The site on this L,D-transpeptidase from Verrucomicrobiota posed an awkward chemical problem: it was nearly all loop, with lysines, arginines and a glutamate set among exposed backbone and a few nonpolar side chains. A small helical binder had to cover the greasy parts without stranding the polar groups beside them.

The target sequence was: MEKLSPRRREANKKAQPPSPRALVVNVGTQTLRVIEGRKTVATFSVSTSKFGLGNKEGSLKTPTGRFRIARKIGGTAPLWTIFRARKNTGRRAKPGGKDDLVLTRILTLDGLEKSNANSLARYIYIHGTNQEHLIGRPASHGCVRLRNLDMAKLYRLVRKGSLVRIVPPVSRPR

The starting minibinder was: QDEEDEEDYAPLFEALGFTRSQRRTYIRLAREYSAKATPEVRAQLKELLASVGKEHLFDVAFGQ

All structures and binding outcomes here were computed from modelled interfaces, not measured.

The first mutant was A30M, in binder helix 2, where alanine only grazed target E57. It ranked higher than the start and became the parent sequence. Methionine lay against target E57 and G58, probably because its length let it reach the surface that a glycine leaves open. Binder L57 and Q64 also picked up target H141 and R84, respectively.

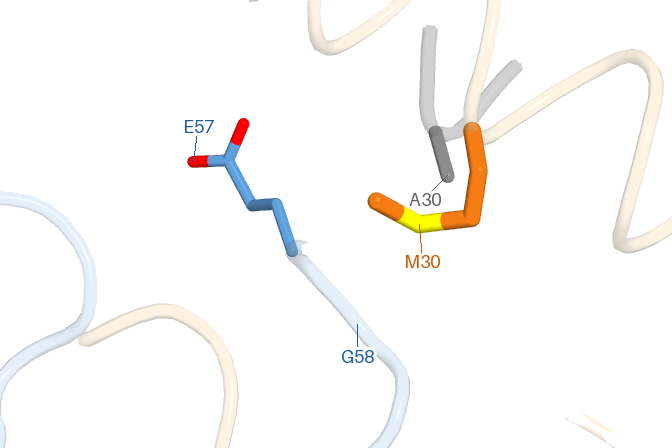
A30M beside target E57 and G58, with the old side chain gray, the new one orange and target residues blue. Here and below, any dashes link polar atoms that lie close in one sampled model; the description keeps to bonds found in a majority of the models.

Next came A15N+M30L+H56I+D59N. Binder A15 had rested on target F51 and M30 on target E57 and G58, while in helix 4, H56 brushed target D99 and D59 formed a salt bridge with target R84. This mutant was far less likely to bind, by the model. The first three positions kept their partners, but N59 had none. The lost bridge or a polar amide against phenylalanine might have contributed, though neither was tested alone.

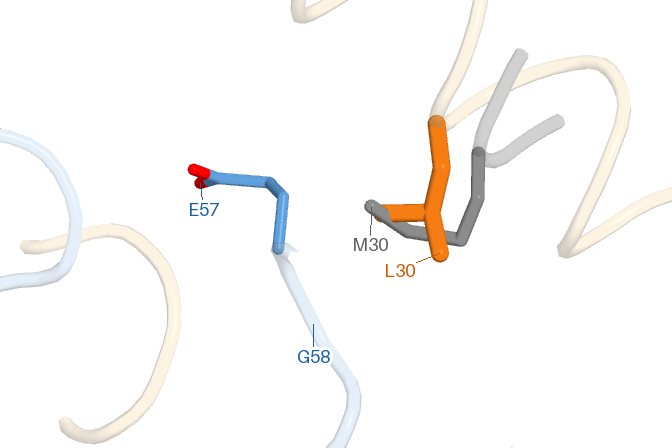
M30L with target E57 and G58.

D8S changed a helix 1 aspartate that leaned on target K56 and made a backbone hydrogen bond with target K61. It ranked far lower, and the model could not place it reliably. Removing an acid near two lysines may have mattered in this background, but there were no contacts to check.

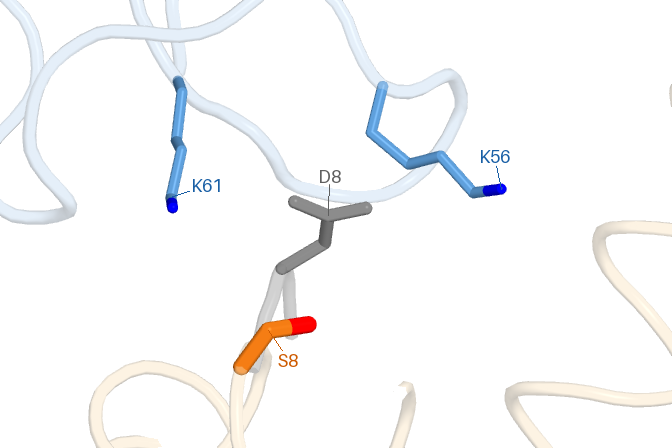
D8S laid onto the parent's pose, with target K56 and K61.

In M30A+Y33K+L57V+V60Q, binder M30 had covered target E57 and G58, Y33 had lain on target E57, and both L57 and V60 had met target H141. The ranking fell. K33 formed a salt bridge with target E57 and Q60 stayed on target H141, but A30 and V57 scarcely reached the target. Lost packing plausibly outweighed the new bridge, consistent with the earlier benefit of M30.

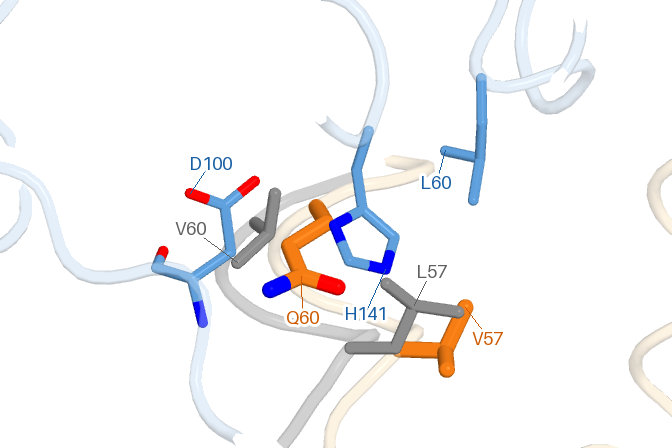
V60Q and L57V with target L60, D100 and H141.

S34Q replaced a helix 2 serine that hydrogen-bonded to target E57. The ranking was essentially unchanged, and the parent stayed. Glutamine only skimmed target K56 and E57, suggesting that the serine's bond was dispensable.

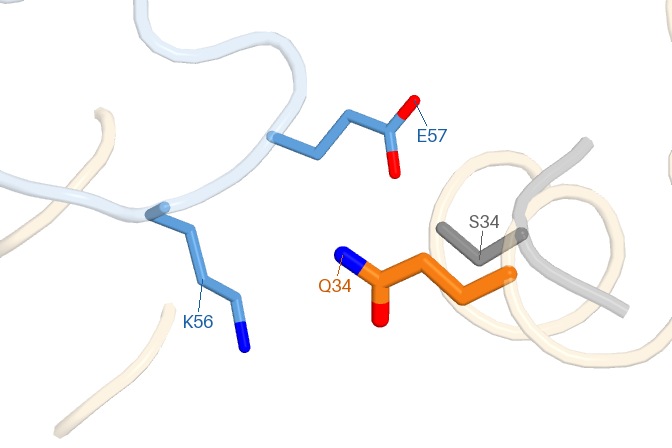
S34Q with target K56 and E57.

L49Y altered a helix 3 leucine with no persistent target contact. By the model, binding became much less likely. Tyrosine just reached target G58, while binder L12 lost target F51, and binder D59 and Q64 lost target R84. The bulky ring may have disturbed the packing of the binder's own helices.

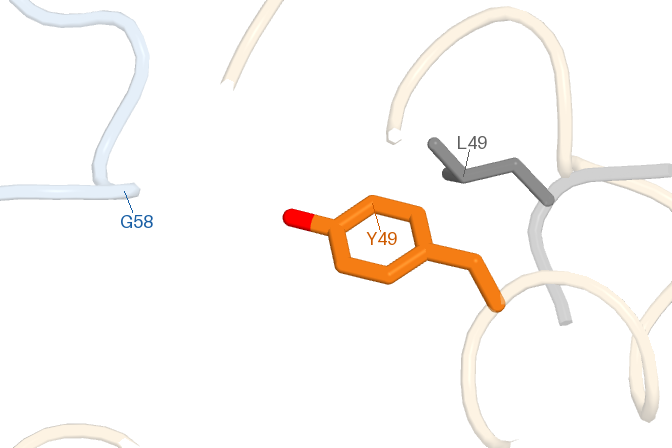
L49Y with target G58.

The mutant L12I+L57I+A61V+Q64M involved binder L12, which sat on target F51 and L60; L57, on target H141; A61, on target L60; and the terminal Q64, which lay along target R84 and A85 and hydrogen-bonded to the latter's backbone. It ranked lower. I12 and V61 kept their partners, but I57 and M64 made only glancing contact. Methionine cannot reproduce an amide's hydrogen bonding, which was one possible cost.

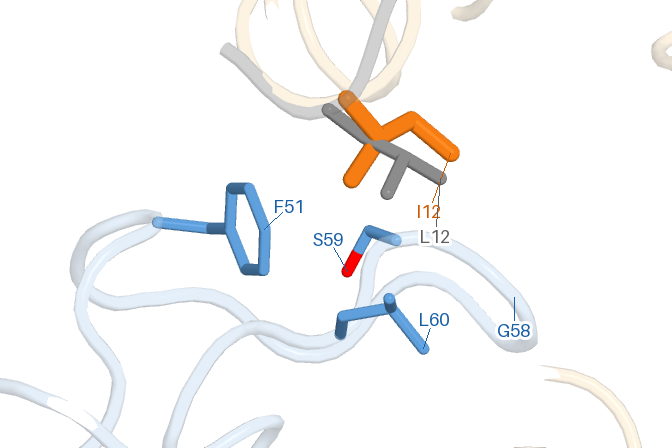
L12I with target F51, G58, S59 and L60.

In Y9K+L12W+L57I+D59P, binder Y9 had stretched across target K56, G58 and S59 and hydrogen-bonded to the backbone of target E57. Binder L12, L57 and D59 had engaged target F51 and L60, H141, and R84, respectively. The mutant fell far below the parent, with no dependable pose. Losing the tyrosine, enlarging the leucine or putting proline in a helix could each have been disruptive.

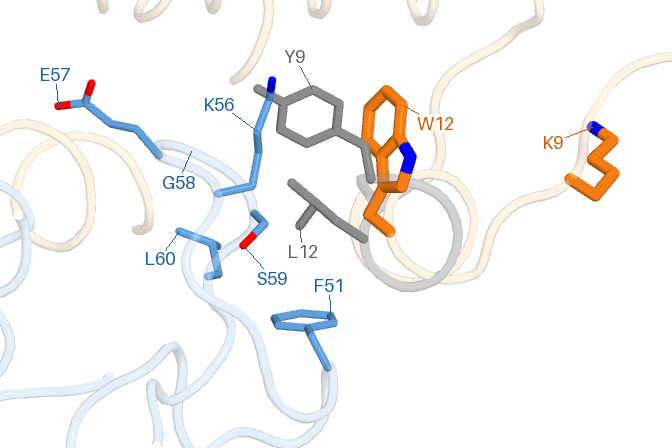
Y9K and L12W laid onto the parent's pose, with target F51 and K56 through L60.

D8E+L12V+V60G+Q64Y changed binder residues that had met, in order, target K56 and K61, F51 and L60, H141, and R84 and A85. The model judged it less likely to bind. E8 formed a salt bridge with target K61, V12 kept its partners, and G60 made a backbone hydrogen bond with target D100. However, position 60 no longer covered target H141, and Y64 lacked the glutamine's hydrogen bond, so the gains may not have repaid the losses.

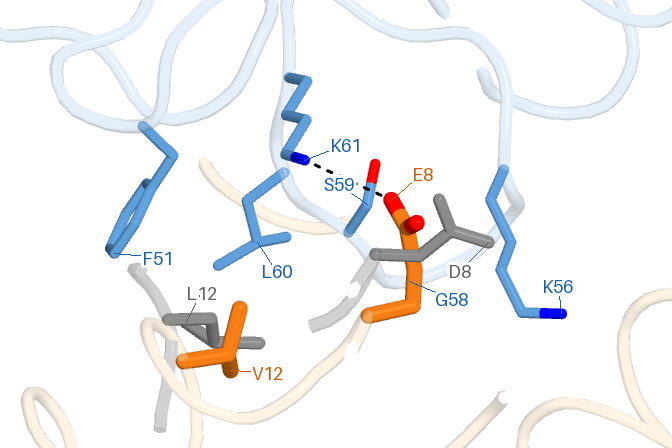
L12V and D8E with target F51, K56, G58, S59, L60 and K61.

E14R reversed a charge in helix 1, at a position with no lasting target contact. It ranked much lower. Arginine found no partner either, and binder S34 and Q64 lost target E57 and R84. Local contacts did not explain the drop, though added positive charge might have suited this basic site poorly.

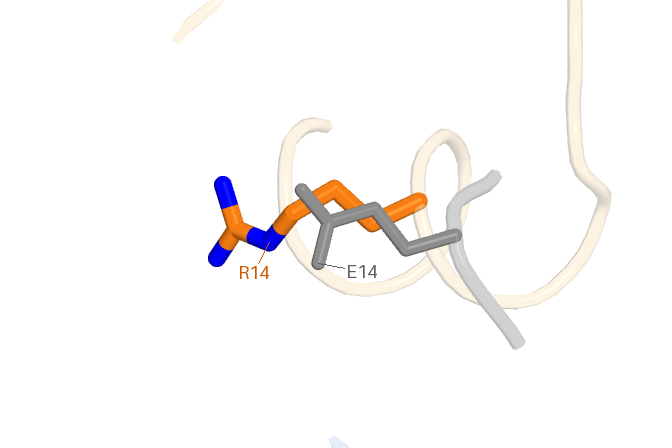
E14R, with no target residue close enough to draw.

Then came P11N+M30Y+H56K+L57A. Binder P11 had nestled against target F51 and K61, M30 covered target E57 and G58, H56 brushed target D99, and L57 met target H141. This mutant was far less likely to bind, by the model, and its placement was uncertain. Three nonpolar contact residues changed together, so none could be singled out.

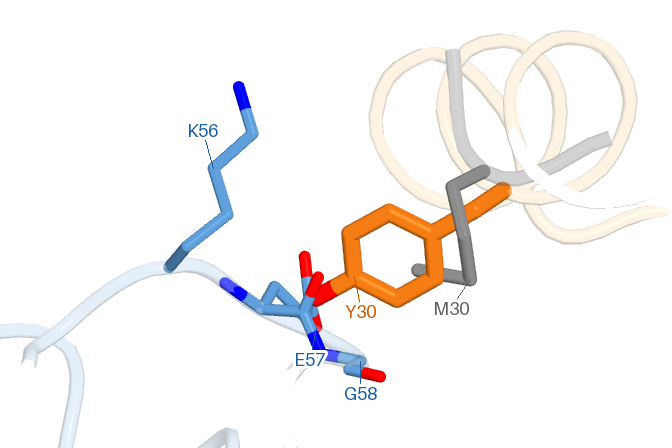
M30Y laid onto the parent's pose, with target K56, E57 and G58.

In D8S+R23K+Y33K+V60L, binder D8 had contacted target K56 and K61, R23 had no regular partner, Y33 lay on target E57 and V60 on target H141. It ranked higher and became the parent sequence, with all four replacements. S8 preserved the aspartate's contacts, K23 remained unengaged, K33 formed a salt bridge with target E57, and L60 stayed on target H141. The bridge and the larger leucine may have helped. Since D8S alone had fared so badly, its effect evidently depended on the accompanying replacements.

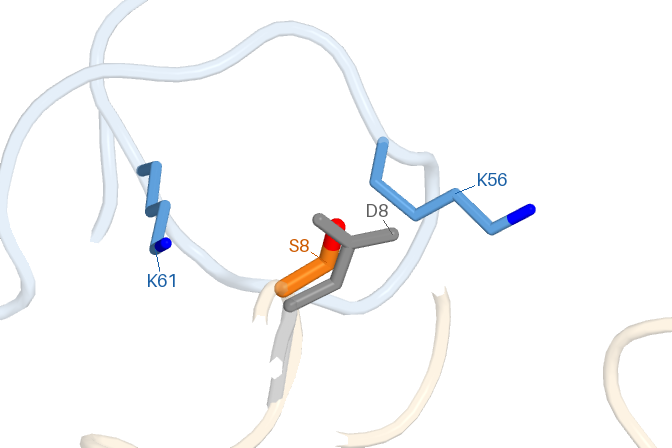
D8S with target K56 and K61.

Y9K+A15D+L60F+G63N replaced binder Y9 along target K56 to S59, A15 on target F51, L60 on target H141, and G63, which grazed target Y123. Its ranking dropped sharply, and no reliable complex emerged. Losing the tyrosine was again a suspect, as was placing a carboxylate against a phenyl ring.

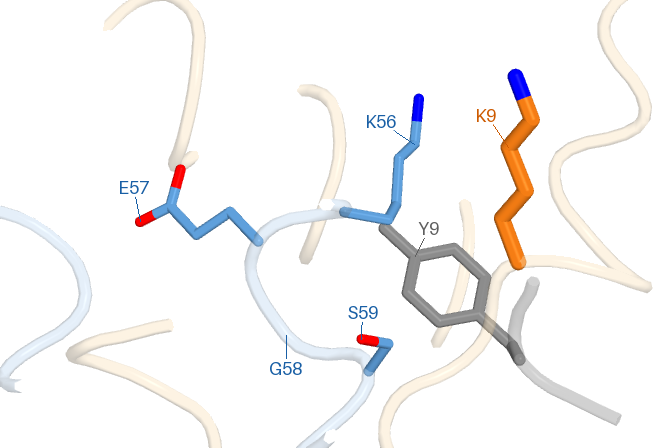
Y9K laid onto the parent's pose, with target K56 through S59.

For D5E+K33H+D59R+G63D, binder D5 and K33 had formed salt bridges with target K56 and E57, respectively; D59 no longer had a steady partner, and G63 grazed target Y123. The mutant was more likely to bind, by the model, and became the parent sequence. E5 kept its bridge and also lay against target K56, H33 hydrogen-bonded to target E57, and D63 still only skimmed target Y123. Binder S34 regained its bond to target E57, while Q64 gained target Y123 and a backbone hydrogen bond with target R86. These additions may have outweighed the expected repulsion between binder R59 and nearby target R84.

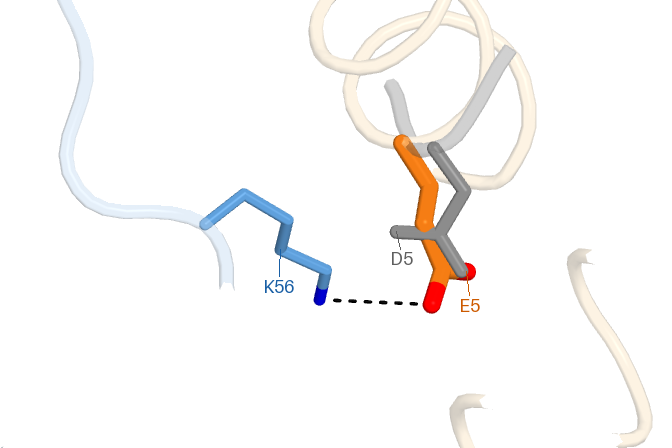
D5E with target K56.

A61V enlarged a helix 4 alanine that lightly touched target L60, R122 and Y123. It ranked below the parent. Valine settled against target L60, but binder L57 lost that same contact, suggesting that the branched side chain crowded its neighbor out.

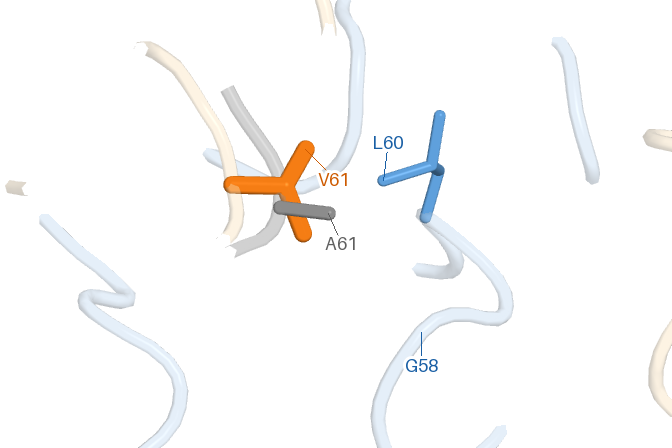
A61V with target G58 and L60.

In Y9N+L12S+H33Y+R59K, binder Y9 had spanned target K56 to S59, L12 sat on target F51 and L60, H33 bonded to target E57, and R59 lay near target R84. By the model it was much less likely to bind, and it had no convincing pose. Small polar residues at 9 and 12 probably removed much of helix 1's packing surface.

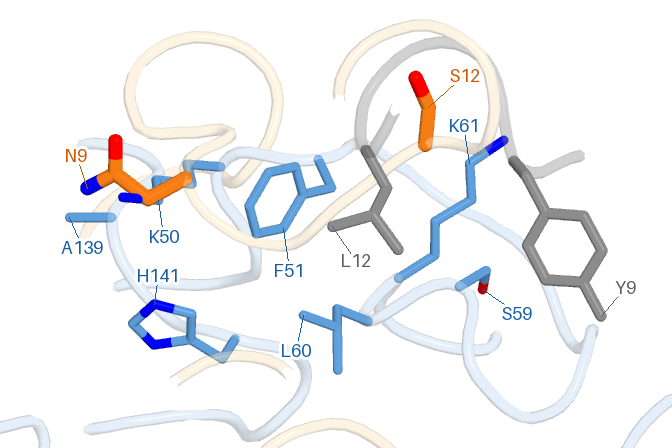
L12S and Y9N laid onto the parent's pose, with target K50, F51, S59, L60, K61, A139 and H141.

The best design overall carried D5E+D8S+R23K+A30M+Y33H+D59R+V60L+G63D. It ranked far above the start, with a confidently predicted interface.

Its sequence was: QDEEEEESYAPLFEALGFTRSQKRTYIRLMREHSAKATPEVRAQLKELLASVGKEHLFRLAFDQ

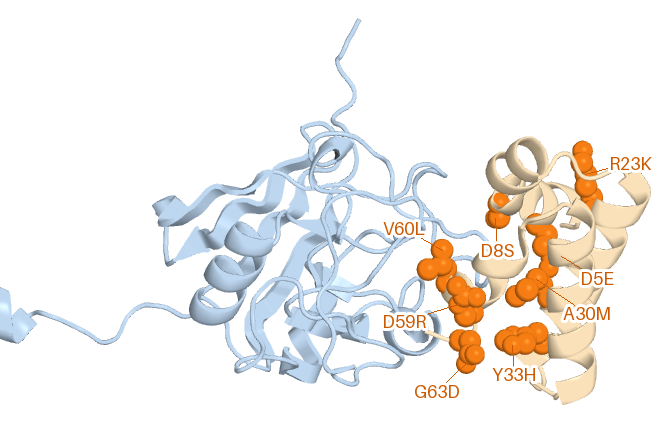
The final complex, with the target pale blue, the binder pale orange and side chains that differ from the start as orange spheres.

The predictions favored a binder that closely covered the target's K56 to K61 loop and neighboring F51. Helix 1 did this with an aromatic Y9, bonded to the loop's backbone, and nonpolar P11 and L12. Every mutant replacing one of these ranked lower, although none changed it alone. Helix 2 supplied Y26, hydrogen-bonded to the backbone of target G58, and the long, flexible M30, the only replacement shown to help by itself.

Around that core, the favored pattern was an acid at binder position 5 for target K56, a hydrogen-bonding side chain at 33 for target E57, leucines at 57 and 60 against target H141, and glutamine at 64, which finally reached target R86, V102, Y123 and Y125. The model disfavored extra bulk at binder positions 49 and 61, arginine at 14, and serine at 8 when introduced alone. A new salt bridge did not ensure a higher ranking when packing was lost elsewhere.